# Mutating a minibinder against a cupin protein

The target is Cupin type-2 domain-containing protein.

Target sequence: MDKANIFGNLAKDLTREQFEPIVSTDGVLVERITSKAHVTPAGQWYDQERSEWVMVMQGAAKLEFETGEMLLLKQGDYVNIDSHVKHRVAWTCEQAETIWLAVHY

Starting binder sequence: GKVLRFRATDKERYRAFEEVDKAIRDILSRLNIYASLIRVQQDPEDGELYVYVWLIRDATDADIKRLKAWAYFLGFEYVPV

All structures and binding effects described here are computed, not measured.

## Leu37Asn/Asp43Met/Tyr52Glu

Problem: In the binder's second strand, Leu37 rests against target Phe19, Leu29 and Glu31, and Asp43 forms a salt bridge with target Arg16, which binder Tyr52 grazes from the third strand. What consequence does Leu37Asn/Asp43Met/Tyr52Glu have for binding?

Solution: Predicted binding becomes far weaker, so the starting sequence remains the working design. The variant cannot be placed reliably on the target. Losing both a hydrophobic contact and a charge pair may explain this, though no single mutation can be blamed.

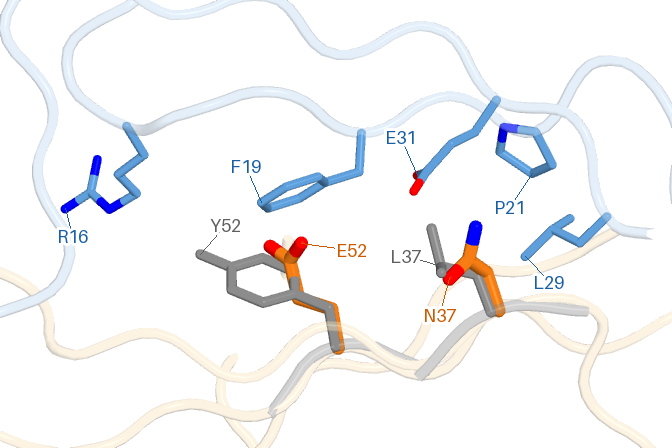
Leu37Asn and Tyr52Glu laid onto the earlier pose near target Arg16, Phe19, Pro21, Leu29 and Glu31, with old side chains gray, new ones orange and target residues blue. The close-ups each come from a single predicted structure, whose polar contacts are dashed; the text counts only contacts that most of the models share.

## Phe17Met

Problem: Phe17, in the binder's first helix, nestles against target Thr40, Gln44 and Tyr46, with a backbone hydrogen bond to Gln44. Would the Phe17Met variant bind better or worse than the working design?

Solution: Far worse, the prediction says, and the mutation is dropped. No dependable binding arrangement emerges. Methionine is also hydrophobic, so this patch probably needs the broad, rigid face of a ring.

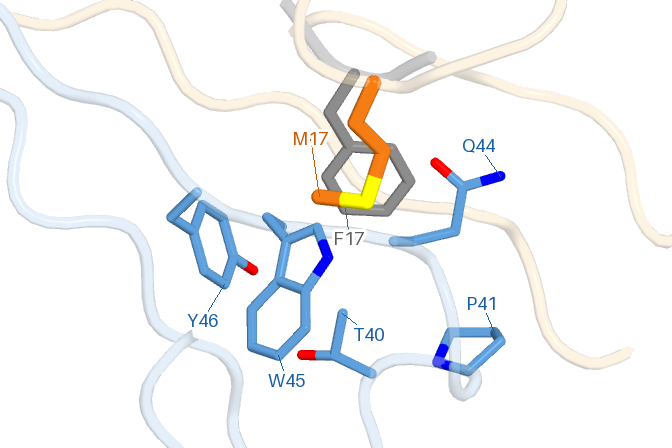
Phe17Met with target Thr40, Pro41, Gln44, Trp45 and Tyr46.

## Lys2Pro/Ala16Tyr/Asp21Thr

Problem: In the binder's loops, Lys2 has no lasting target contact and Ala16 only brushes target Gln44. Binder Asp21, in the first helix, also lacks a steady partner. How would binding shift with Lys2Pro/Ala16Tyr/Asp21Thr?

Solution: It is predicted to strengthen, and all three mutations enter the working design. Their own contacts are slight: Tyr16 skims target Gly43 and Gln44, and Thr21 skims target Asp47. Elsewhere, binder Arg25 gains a salt bridge to target Glu49, and binder Leu37 meets target His104. Removing the charge of Asp21 may let the helix approach this acidic patch.

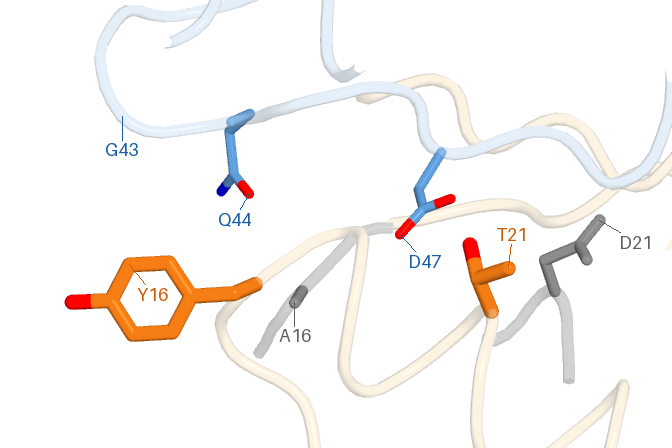
Ala16Tyr and Asp21Thr with target Gly43, Gln44 and Asp47.

## Pro44Thr

Problem: Pro44 sits in a binder loop against target Thr15 and Arg16. What happens to binding with Pro44Thr?

Solution: Modelled binding gets weaker, so proline stays. Threonine hardly reaches target Thr15, and binder Glu45 loses both its contact there and its salt bridge to target Arg16. Proline's rigidity likely holds the loop in position.

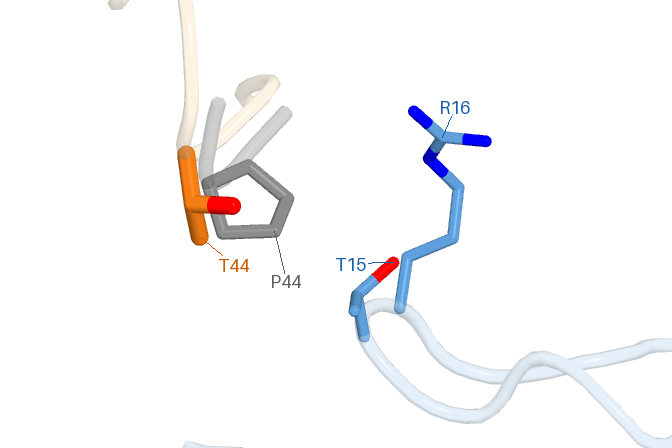
Pro44Thr with target Thr15 and Arg16.

## Ser29Lys/Ser36Ile/Gln42Phe

Problem: Binder Ser29, in the first helix, has no regular target partner. In the second strand, Ser36 grazes target Leu29 and Arg50, while Gln42 lies against target Pro41. Is binding lost with Ser29Lys/Ser36Ile/Gln42Phe?

Solution: No, a gain is predicted, and this becomes the working design. Ile36 presses against target Asp26 and Arg50, while Lys29 and Phe42 make no lasting contact. Binder Glu18 gains contact with target Trp45 and Lys86, although binder Val40 loses a backbone hydrogen bond to target Tyr46. Isoleucine's added bulk plausibly helps, but the three mutations share the credit.

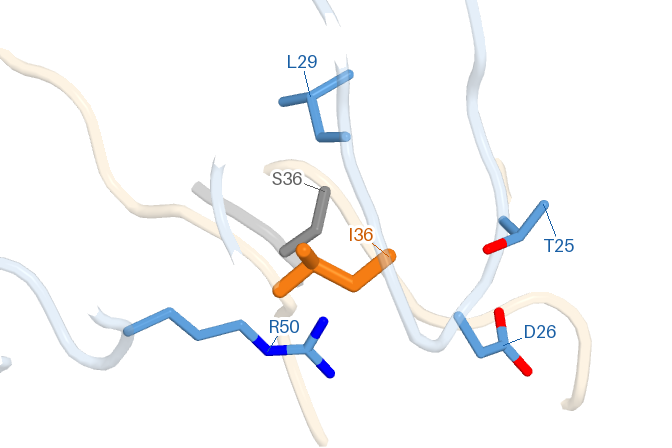
Ser36Ile with target Thr25, Asp26, Leu29 and Arg50.

## Leu37Phe/Gln41Glu/Arg57Lys

Problem: Binder Leu37 now contacts target Gln48 and His104. Along the same strand, Gln41 touches target Arg16 and hydrogen-bonds to the backbone of target Glu17. Arg57, in a binder loop, makes a backbone hydrogen bond to target Asp26. What does Leu37Phe/Gln41Glu/Arg57Lys do to the strength of the complex?

Solution: It weakens the modelled complex and is set aside. Phe37 additionally reaches target Leu29, and Lys57 keeps the backbone bond. Glu41 moves against target Phe19 and loses its hydrogen bond, a possible cost of replacing an amide with a carboxylate that cannot donate one.

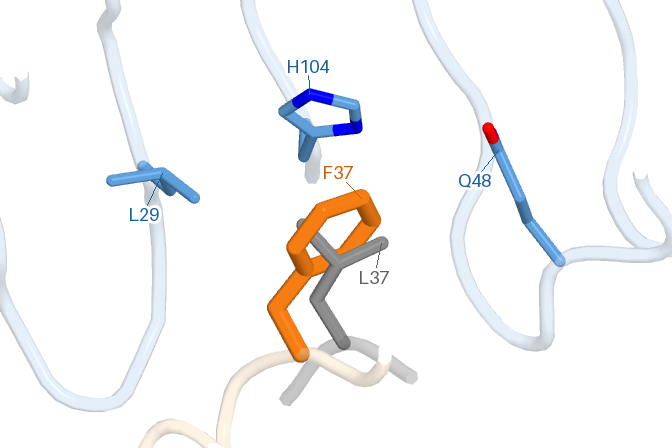
Leu37Phe with target Leu29, Gln48 and His104.

## Leu37Phe/Gln41Trp

Problem: Binder Leu37 still sits by target Gln48 and His104, and binder Gln41 by target Arg16 and Glu17. What consequence does Leu37Phe/Gln41Trp have for binding?

Solution: Computed binding becomes weaker, and neither mutation is kept. Phe37 again adds target Leu29, and Trp41 covers target Arg16 and Phe19. However, the hydrogen bond to target Glu17 disappears, as does the salt bridge from binder Glu45 to target Arg16. The larger rings apparently fail to repay these polar losses.

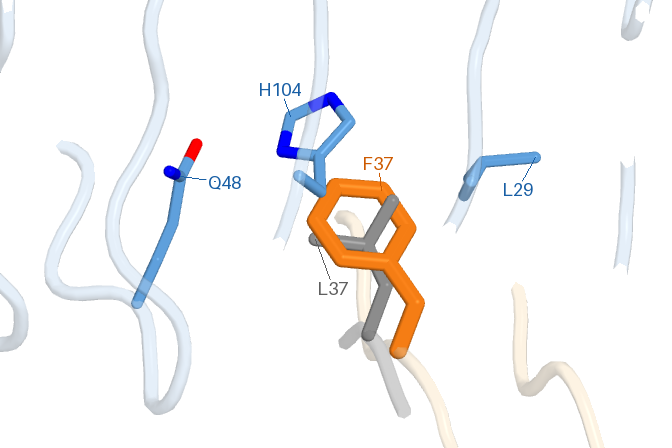
Leu37Phe beside target Leu29, Gln48 and His104.

## Arg15Leu/Glu18Asn

Problem: Arg15, in a binder loop, makes a backbone hydrogen bond to target Gln44. On the binder's first helix, Glu18 leans on target Trp45 and pairs with target Lys86, despite the nearby negative charge of target Glu66. Would Arg15Leu/Glu18Asn bind better or worse than the working design?

Solution: Worse, by prediction, so the pair is discarded. Leu15 preserves the backbone bond, but Asn18 scarcely reaches target Trp45. The lost salt bridge is a likely contributor.

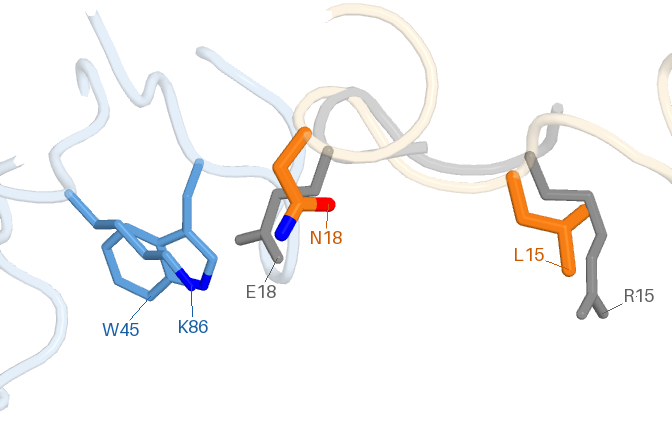
Glu18Asn and Arg15Leu with target Trp45 and Lys86.

## Ile36Asp

Problem: Binder Ile36 fits against target Asp26 and Arg50. How would binding shift if the binder took on Ile36Asp?

Solution: It is expected to weaken, and isoleucine stays. Asp36 gains a salt bridge and a backbone hydrogen bond to target Arg50, yet binder Ile56 loses touch with target Asp26, and binder Glu18 with target Trp45. The new charge pair may not cover the cost of lost packing and of placing an acid near target Asp26.

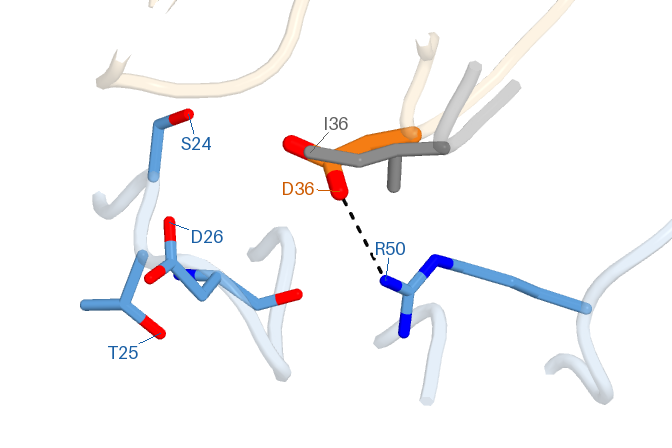
Ile36Asp with target Ser24, Thr25, Asp26 and Arg50.

## Phe17Met/Arg39Asn/Glu45Gln

Problem: Binder Phe17 contacts target Thr40, Gln44, Trp45 and Tyr46. Arg39, in the binder's second strand, lies on target Phe19, pairs with Glu31 and hydrogen-bonds to His104. Binder loop residue Glu45 bonds to target Thr15 and Arg16. What happens to binding with Phe17Met/Arg39Asn/Glu45Gln?

Solution: Predicted binding falls sharply, and the working design stands. The modelled placement is too uncertain to read contacts from. Phe17Met is already very damaging alone, so the cost of removing the two charges is unknown.

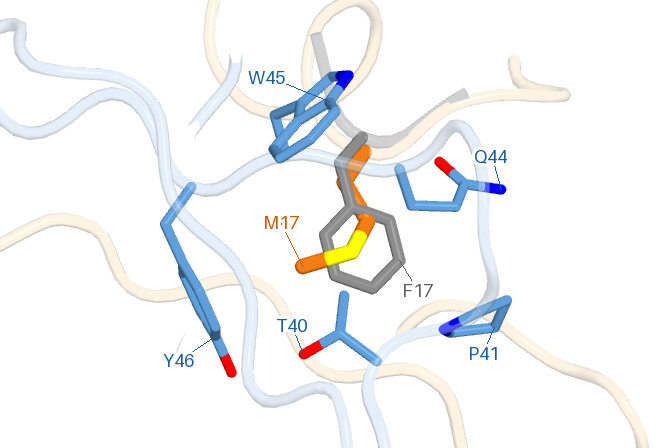
Phe17Met beside target Thr40, Pro41, Gln44, Trp45 and Tyr46.

## Ile56Leu

Problem: Ile56, in a binder loop, rests on target Asp26. Is binding lost with Ile56Leu?

Solution: No, predicted binding is about the same, and the working design keeps Ile56. Leucine makes the same contact, suggesting that the position of the side chain's branch matters little here.

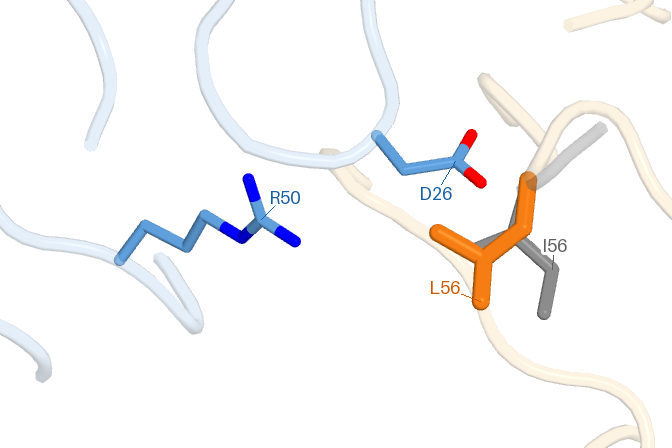
Ile56Leu with target Asp26 and Arg50.

## Ile36Asp/Leu37Phe/Val79Glu

Problem: Binder Ile36 touches target Asp26 and Arg50, and its neighbour Leu37 touches target Gln48 and His104. Val79, in a binder loop, has no stable target contact. What does Ile36Asp/Leu37Phe/Val79Glu do to the strength of the complex?

Solution: It greatly weakens the predicted complex and is not adopted. Asp36 pairs with target Arg50, Phe37 adds target Leu29, and Glu79 finds no partner. Meanwhile, binder Glu18 loses packing with target Trp45 and Lys86, and binder Glu45 loses its salt bridge. The other mutations seem to compound the cost of Ile36Asp.

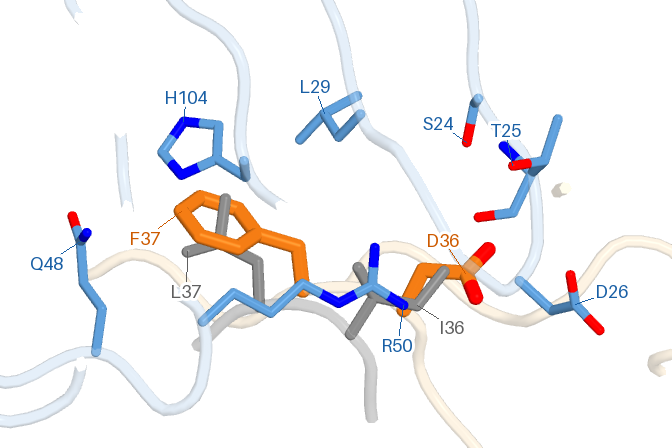
Ile36Asp and Leu37Phe with target Ser24, Thr25, Asp26, Leu29, Gln48, Arg50 and His104.

## Ile36Asp/Gln41Tyr

Problem: On the binder's second strand, Ile36 meets target Asp26 and Arg50, while Gln41 meets target Arg16 and the Glu17 backbone. What consequence does Ile36Asp/Gln41Tyr have for binding?

Solution: Modelled binding becomes weaker, and both mutations are dropped. Asp36 again pairs with target Arg50, while Tyr41 keeps the hydrogen bond and lies against target Glu17 and Phe19. Binder Tyr16 and Glu18 lose packing. Ile36Asp could explain the decline by itself, leaving tyrosine's effect unclear.

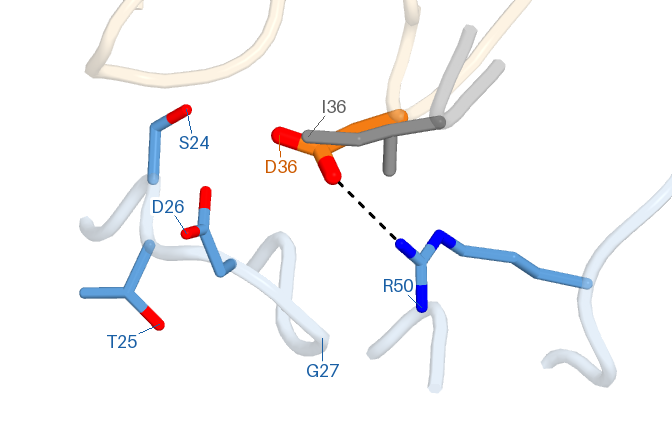
Ile36Asp with target Ser24, Thr25, Asp26, Gly27 and Arg50.

## Glu18Ile/Ile36Thr

Problem: Binder Glu18 engages target Trp45 and Lys86, and binder Ile36 engages target Asp26 and Arg50. Would Glu18Ile/Ile36Thr bind better or worse than the working design?

Solution: It is predicted to bind worse and goes no further. The binder shifts, bringing Ile18 against target Asp47 and Glu49 and leaving Thr36 without a steady partner. Binder Arg15 and Phe17 lose their backbone bonds to target Gln44. The replaced residues may together help set the binder's orientation.

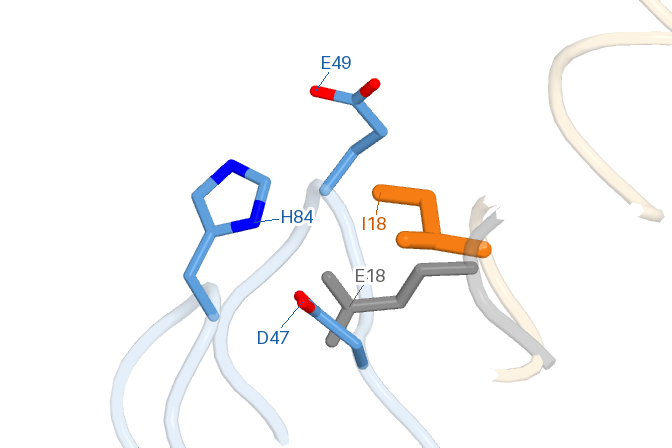
Glu18Ile with target Asp47, Glu49 and His84, with the old binder laid onto the new pose.

## Tyr16Arg

Problem: Binder loop residue Tyr16 lies against target Gln44. How would binding shift with Tyr16Arg?

Solution: Little shift is predicted, so tyrosine stays. The new arginine keeps that contact and hydrogen-bonds to the backbone of target Gly43. Binder Arg15 loses its backbone bond and binder Glu18 loses packing, so gains and losses may cancel.

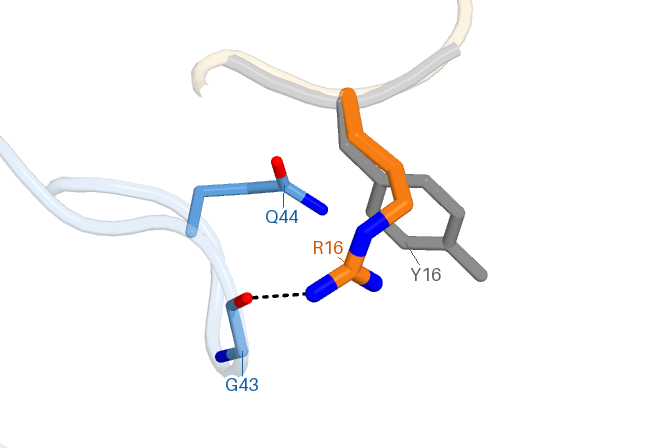
Tyr16Arg with target Gly43 and Gln44.

## Arg57Ser

Problem: Binder Arg57 holds target Asp26 through a backbone hydrogen bond. What happens to binding with Arg57Ser?

Solution: Predicted binding improves, and Ser57 joins the working design. It keeps the backbone bond and adds a side-chain hydrogen bond to target Asp26, while binder Asp58 no longer sits close to that like charge. A short hydroxyl seems better placed for this acid than a long, positive arginine.

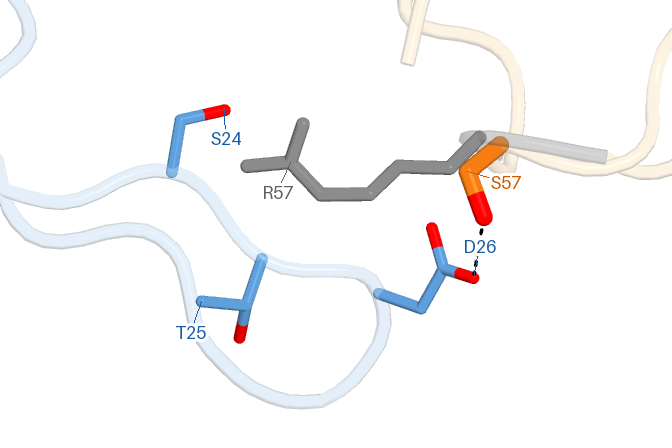
Arg57Ser with target Ser24, Thr25 and Asp26.

## Val40Pro/Trp54Tyr

Problem: Val40, in the binder's second strand, only brushes target Tyr46. Trp54, in its third strand, covers target Pro21 and Leu29. Is binding lost with Val40Pro/Trp54Tyr?

Solution: No, computed binding strengthens, and both mutations are kept. Pro40 settles against target Tyr46, while Tyr54 retains target Leu29. Binder Phe42 now reaches target Pro41 and Gln44, and binder Gln41 trades target Arg16 and Glu17 for Phe19. Proline often stacks well on aromatic rings, which may help here, but neither mutation is tested alone.

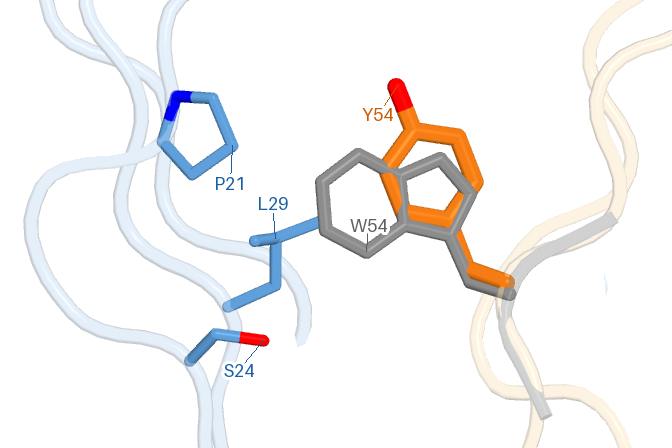
Trp54Tyr with target Pro21, Ser24 and Leu29.

## The resulting design

The best design carries Lys2Pro/Ala16Tyr/Asp21Thr/Ser29Lys/Ser36Ile/Val40Pro/Gln42Phe/Trp54Tyr/Arg57Ser. It is predicted to bind far better than the start, with a confidently modelled interface.

Final binder sequence: GPVLRFRATDKERYRYFEEVTKAIRDILKRLNIYAILIRPQFDPEDGELYVYVYLISDATDADIKRLKAWAYFLGFEYVPV

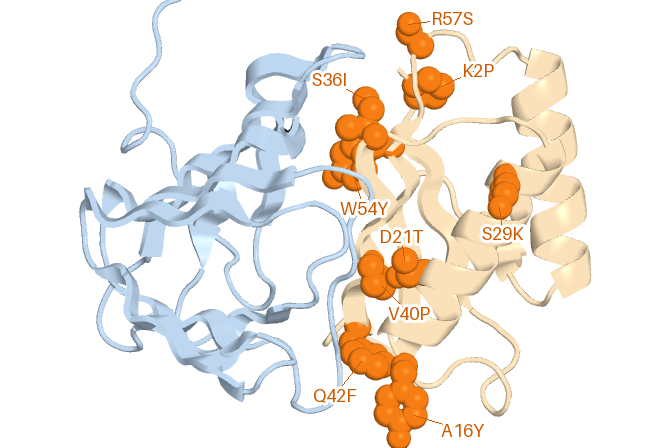
The whole final complex, with the target pale blue, the binder pale orange and side chains that differ from the start as orange spheres.

## What this target wants from a binder

On the binder's first helix, the predictions favor aromatic Phe17 against target Thr40 and Gln44 through Tyr46. Complementary charges accompany it: binder Glu18 faces target Lys86, and binder Arg25 faces target Asp47 and Glu49.

Along the second strand, the favored design places nonpolar Ile36 against target Leu29 and Arg50, Leu37 against target Gln48 and His104, and Pro40 against target Tyr46, while binder Arg39 pairs with target Glu31. The evidence for positions 37, 39 and 40 comes only from combined mutations.

In the binder's loops, the predictions favor rigid Pro44, flanked by acids that pair with target Arg16, and a small hydrogen-bond donor at position 57 for target Asp26. Position 16 tolerates tyrosine or arginine, and position 56 isoleucine or leucine.

They disfavor methionine at binder position 17, threonine at 44 and aspartate at 36, despite the salt bridge it adds. Designs that replace Glu18, Leu37 or Gln41 also fare worse, though each carries other mutations too.